The target is a protein-glutamate O-methyltransferase from Carboxydothermus. The binding site is made mostly of loops, bordered by helices and a strand, and the binder is a helical miniprotein of 66 residues.

Target sequence: MNFAEFKAEVYKRYGIDLNQYKENQVQRRLNLFLEKSGLKDFGNLLLAMDKDSKMFEKFIDTLTINVTEFFRDPKIFFKLYEKYLPEFKGKGNLKIWSAGCSTGAEPYSVAIFLEELGFKNYRLDASDLDENILKAAREGKFGPEALKNVPREWITKYFDREGEVYQVKAALRQKVNFKRQNLLKDSFDKGYHLILCRNVIIYFTKEAQDGLYRKFSESLAPQGILFIGGSEVIFNPEKYRLIRLEPCFYRRLG

Starting binder: GLREMRRLFRQYIEQIEDEEMRRFLREVDEYVREMDDDELAARLILGAMRNLDDIDEEFLERLRRQ

Every structure and outcome here is a prediction, with no binding measurements behind it.

The site mixes nonpolar residues, such as Ile76, Val233, Phe235 and Pro247, with charged ones, such as Asp73, Lys75 and Arg244. The binder faced it with its second and third helices and nearby loops. Below, residues numbered up to 66 are the binder's, and higher numbers are the target's.

## Round 1: positions 24 and 37

With Phe24 to Tyr and Asp37 to Arg, the binder was predicted to grip the target far worse. Phe24 had rested against the target's Val233, Ile234, Phe235 and Arg244, while Asp37 lay near Asp73 and Lys75. The variant could not be placed reliably, so either the added hydroxyl or the reversed charge could have been responsible.

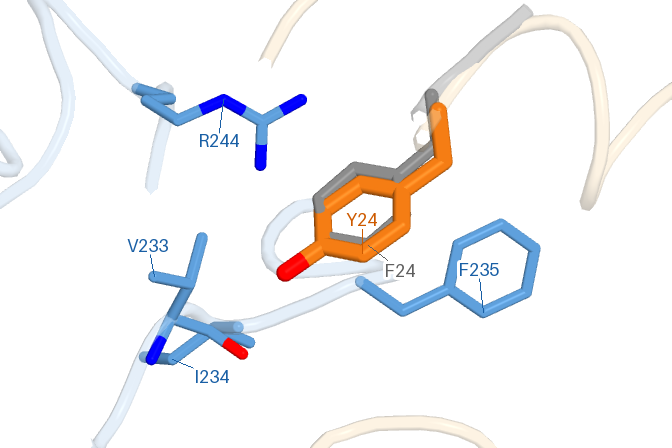
Phe24 to Tyr overlaid on the earlier pose near Val233, Phe235 and Arg244, with the old side chain gray, the new one orange and the target's residues blue. Each close-up shows one of several predicted models, with close polar atoms joined by dashes; some don't hold up in repeat predictions, and the text doesn't count them.

## Round 2: positions 24 and 40

The binder bearing Phe24 to Leu and Leu40 to Gly was predicted to engage the target much less tightly than the starting design. No dependable pose emerged. Glycine removed the side chain that had met Asp73 and Ile76, and it tends to destabilize helices, while leucine offered less surface than the ring at 24.

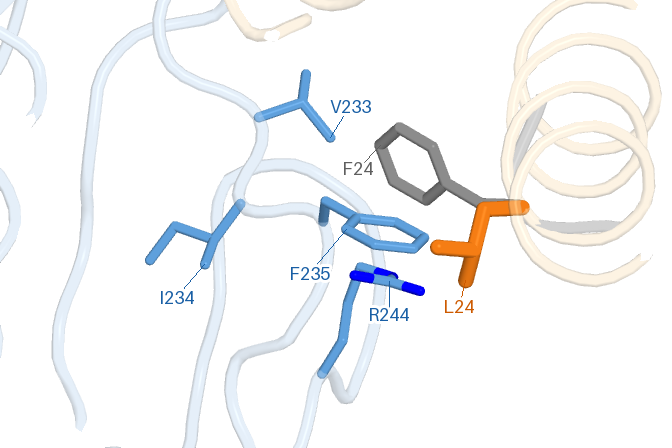
Phe24 to Leu overlaid on the earlier pose near Val233, Phe235 and Arg244.

## Round 3: positions 40 and 44

Swapping Leu40 to Asn and Leu44 to Ala left a far weaker predicted binder, with an uncertain position on the target. These third-helix leucines had covered Ile76, Gly230 and Pro247. Making one polar and shortening the other probably gave up too much hydrophobic contact.

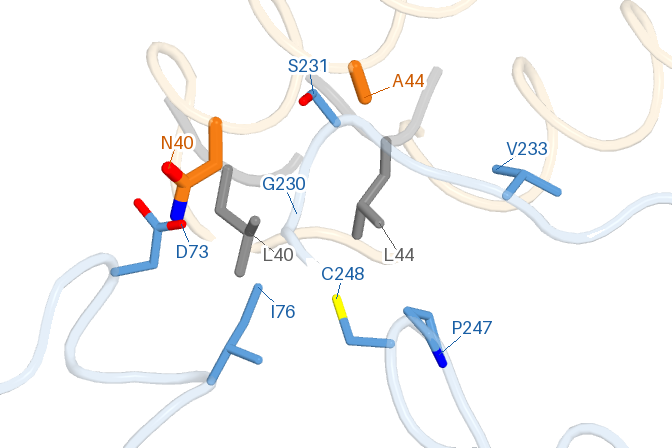
Leu40 to Asn and Leu44 to Ala, with Ile76, Gly230 and Pro247.

## Round 4: positions 36, 43 and 47

Once Asp36 to Trp, Arg43 to Ser and Gly47 to Tyr were introduced, the modelled interaction weakened sharply. The mutations removed salt bridges to the target's Lys75 and Asp73 and put a ring where glycine had skimmed Gly230, Ser231 and Val233. Crowding was plausible, but there was no trustworthy pose to confirm it.

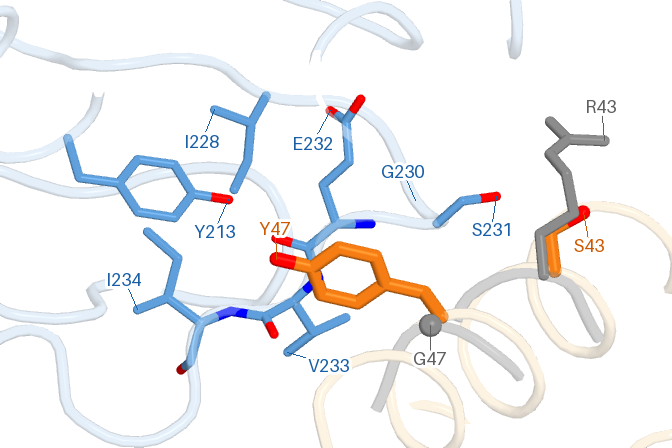
Gly47 to Tyr and Arg43 to Ser overlaid on the earlier pose, with Gly230, Ser231 and Val233.

## Round 5: positions 21 and 44

Relative to the starting design, Met21 to Ala and Leu44 to Tyr made a better predicted binder. Ala21 only grazed Phe235, while Tyr44 kept leucine's contact with Pro247 and reached Val233 in place of Gly230. The binder's Met35 also met Pro247, Tyr31 met Arg244, and Asn51 shifted from Phe235 toward Val233.

The broader ring may have filled this surface better, though the two mutations shared the credit. Both were carried forward.

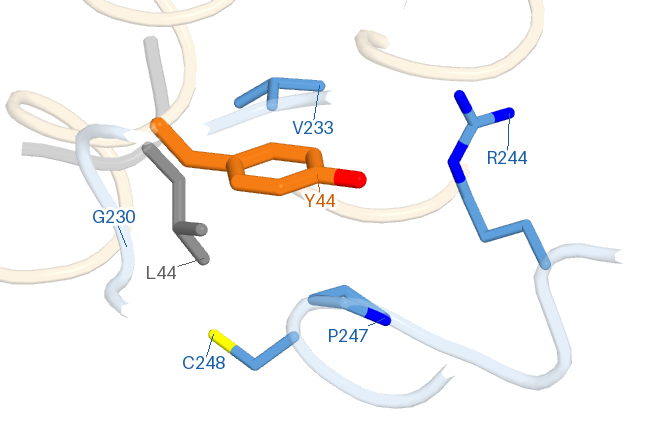
Leu44 to Tyr, with Gly230, Val233 and Pro247.

## Round 6: positions 20, 31 and 35

With Glu20 to His, Tyr31 to Met and Met35 to Leu, the binder was predicted to grip the target better. His20 lay against Phe235 and Asn236, giving up glutamate's hydrogen bond to the latter. Met31 kept tyrosine's contacts with Arg244, Glu246 and Pro247, and Leu35 stayed on Pro247. Such similar contacts did not explain the gain. All three mutations were kept.

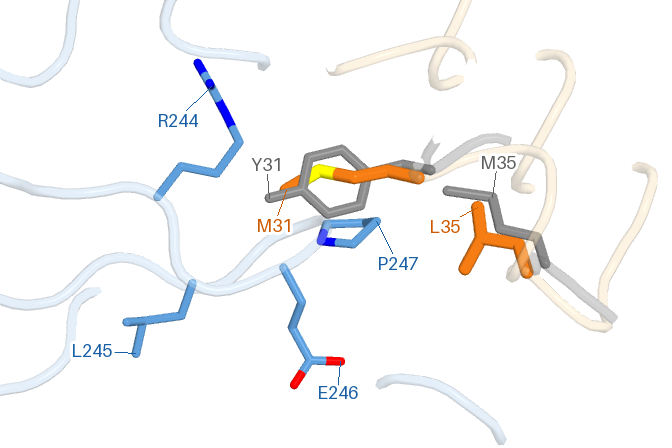
Tyr31 to Met and Met35 to Leu, with Arg244, Glu246 and Pro247.

## Round 7: positions 20, 44 and 47

The binder bearing His20 to Ile, Tyr44 to Val and Gly47 to Ala was expected to bind far less tightly than the best design so far. Ile20 lost Asn236. Val44 made a backbone hydrogen bond with Gly230 but no longer reached Val233 or Pro247, which Tyr44 had by now been bridging.

Ala47 pressed against Ser231 and Val233, while the binder's Asn51 lost contact with Val233, and Leu52 and Asp53 with Phe235. The new contacts apparently could not offset these losses.

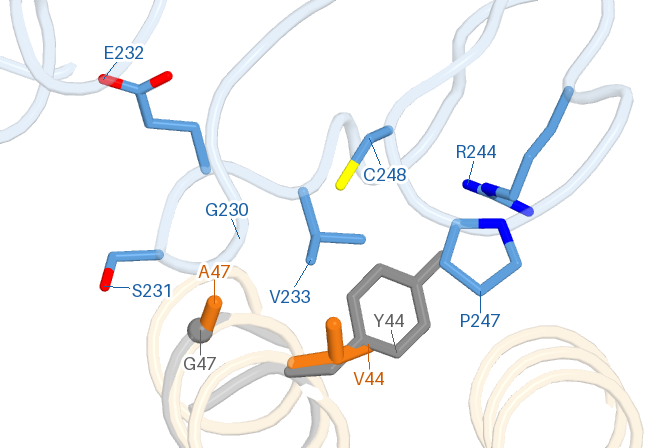
Tyr44 to Val and Gly47 to Ala, with Gly230, Ser231, Val233 and Pro247.

## Round 8: positions 36, 48 and 53

Swapping Asp36 to Tyr, Ala48 to Trp and Asp53 to Val gave a much weaker predicted binder that lacked a credible pose. Tyrosine could not replace Asp36's salt bridge to Lys75, and tryptophan may have been too large where Ala48 had brushed Val233. Asp53's contact with Phe235 was also at stake.

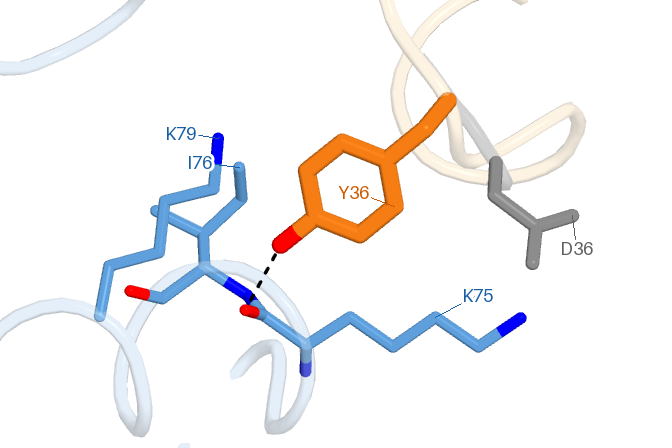
Asp36 to Tyr, with Lys75, Ile76 and Lys79.

## Round 9: positions 20 and 36

Once His20 to Phe and Asp36 to Glu were introduced, the computed interaction weakened. Phe20 touched Phe235 and Asn236, as histidine had. Glu36 kept the backbone hydrogen bond to Lys75 but lost the salt bridge. The longer side chain may have misplaced its charge, although Phe20 could also have contributed.

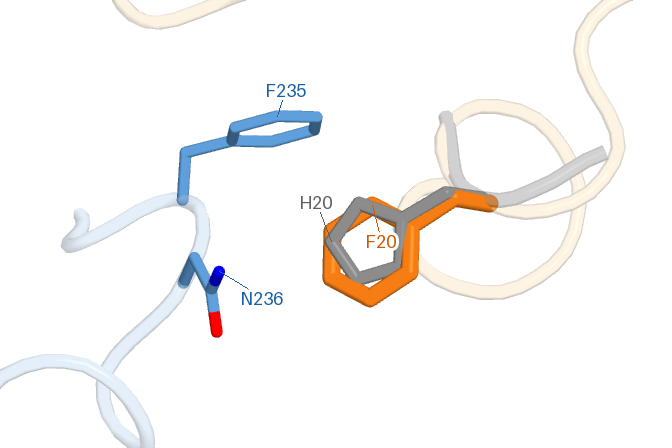
His20 to Phe, with Phe235 and Asn236.

## Round 10: positions 20, 40 and 44

Relative to the best design so far, His20 to Phe, Leu40 to Glu and Tyr44 to Gln made a far poorer predicted binder. Its placement was unresolved. Polar groups replaced side chains that had covered Ile76, Val233 and Pro247, and Glu40 may also have been repelled by the target's nearby Asp73.

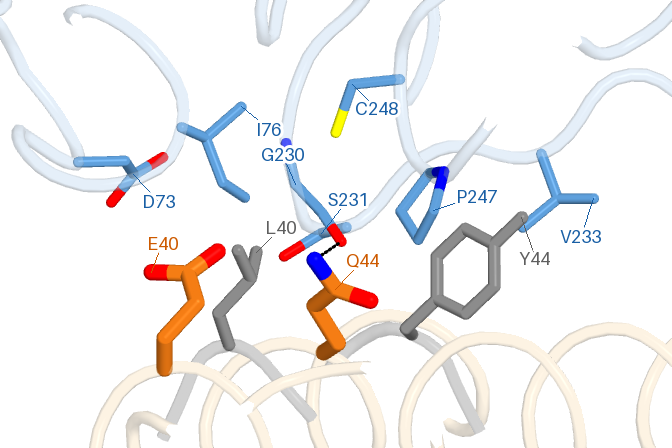
Tyr44 to Gln and Leu40 to Glu, with Asp73, Ile76, Val233 and Pro247.

## Round 11: positions 24 and 44

With Phe24 to Leu and Tyr44 to Phe, the predicted grip was far worse, and no convincing complex formed. Both original residues had touched Val233. One lost its ring and the other only its hydroxyl, but their effects could not be separated here.

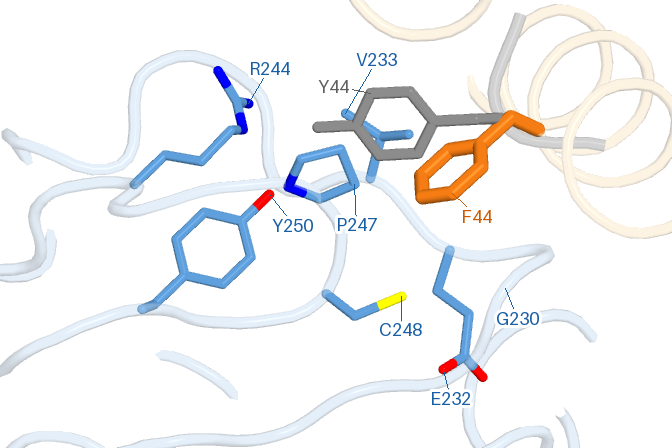
Tyr44 to Phe, with Gly230, Val233 and Pro247.

## Round 12: position 40

The binder bearing Leu40 to Phe was predicted to engage the target more tightly than the best design so far. Leucine had been touching only Ile76, whereas the ring also reached Asp73, Gly230 and Cys248, suggesting there had been room to fill. The binder's Asn51 gained a hydrogen bond to the Ser231 backbone, and Asp37 no longer sat close to the like-charged Asp73. Phe40 was carried forward.

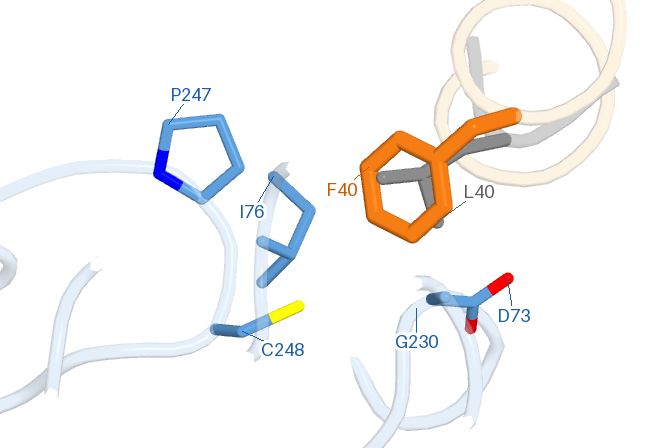
Leu40 to Phe, with Asp73, Ile76, Gly230 and Cys248.

## Round 13: position 24

Swapping Phe24 to Leu on its own left a weaker predicted binder. Leucine held on to Phe235 but lost Val233 and Arg244. Being hydrophobic was apparently not enough, and the ring's reach seemed necessary to span this patch.

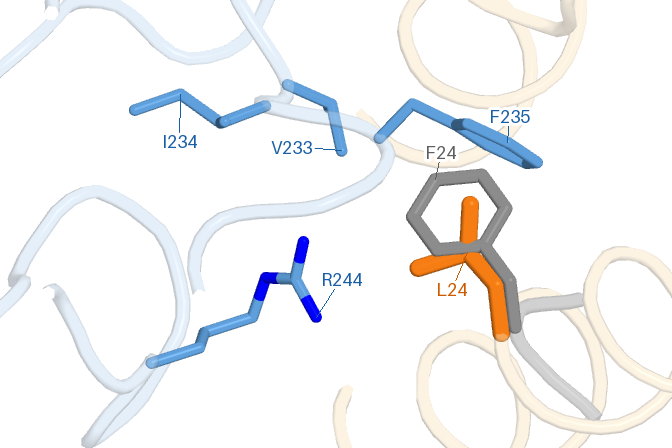
Phe24 to Leu, with Val233, Phe235 and Arg244.

## Round 14: position 44

Once Tyr44 to Met was introduced, the modelled interaction weakened greatly. Methionine retained Gly230 and Pro247 but missed Val233. Although the binder's Phe24 gained Ile234, Leu35 left Pro247, Asp36 lost its backbone hydrogen bond to Lys75, and Asp37 again approached Asp73. Tyrosine may therefore have helped seat the whole binder.

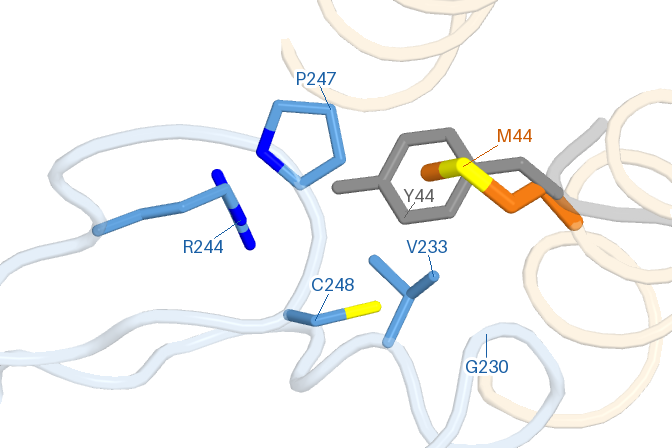
Tyr44 to Met, with Gly230, Val233 and Pro247.

## Round 15: position 55

Relative to the best design so far, Ile55 to Trp made a poorer predicted binder. This loop isoleucine had only brushed the target's Lys206, and tryptophan found no lasting partner. So small a change in contacts left the drop largely unexplained.

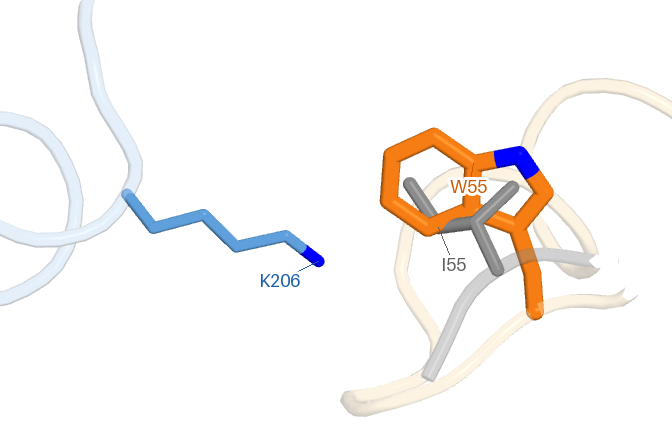
Ile55 to Trp, with Lys206.

## Round 16: positions 31 and 44

With Met31 to Leu and Tyr44 to Leu, the binder was predicted to grip far worse and had no well-defined pose. Both original residues had met Pro247. Leu44 had missed Val233 in the starting design and may have done so again, while branched Leu31 may have fitted less well along Arg244 and Glu246.

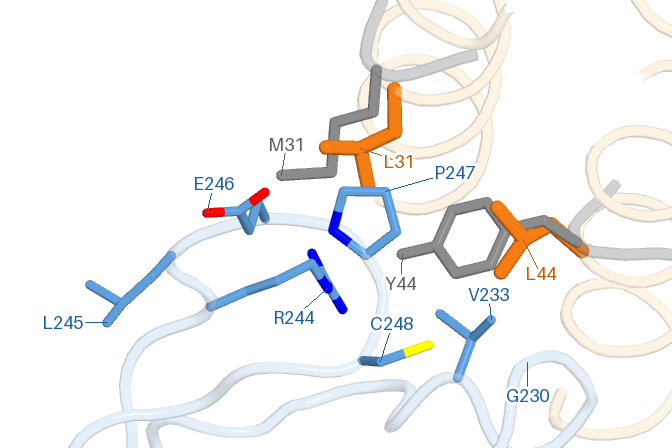
Tyr44 to Leu and Met31 to Leu, with Val233, Arg244, Glu246 and Pro247.

## Round 17: positions 40, 44 and 47

The binder bearing Phe40 to Glu, Tyr44 to Leu and Gly47 to Glu was expected to bind much less tightly than the best design so far. It could not be positioned with confidence. Removing both rings and adding negative charges near Asp73 and the Gly230 loop probably undermined the third helix's contact face.

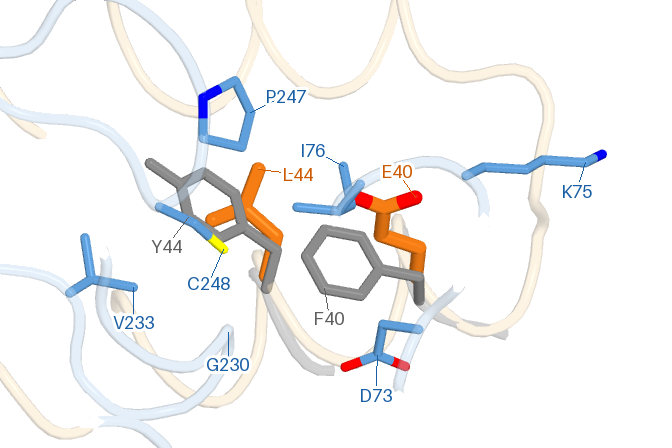
Phe40 to Glu and Tyr44 to Leu overlaid on the earlier pose, with Asp73, Ile76, Val233 and Pro247.

## What the target wants

The best design overall came from round 12 and carried His20, Ala21, Met31, Leu35, Phe40 and Tyr44. It was predicted to bind far better than the start, with a confidently modelled interface.

Final binder: GLREMRRLFRQYIEQIEDEHARRFLREVDEMVRELDDDEFAARYILGAMRNLDDIDEEFLERLRRQ

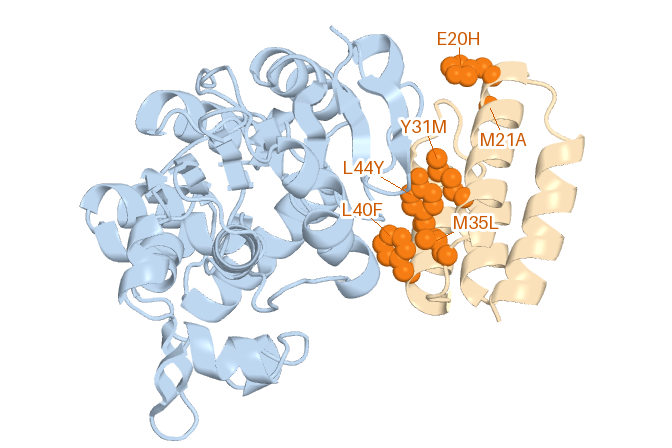
The final complex, with the target pale blue, the binder pale orange and side chains that differ from the start as orange spheres.

The predictions favor three aromatic side chains on the binder, each supported by a single mutation: Phe24 across the target's Val233, Phe235 and Arg244, Phe40 between Ile76 and Cys248, and Tyr44 spanning Gly230, Val233 and Pro247. His20 and Ala21 beside Phe235, and Met31 and Leu35 on Pro247, were favored only in combinations.

Around this core, the final model kept salt bridges from the binder's Glu27 to Arg244, Asp36 to Lys75 and Arg43 to Asp73, along with Asn51's hydrogen bonds to the target backbone.

The predictions argue against trading the rings for aliphatic or polar side chains, and against tryptophan at 55. More tentatively, since these changes always came with others, they favor keeping Asp36 and avoiding anything larger than Gly47 and Ala48 against the loop around Val233.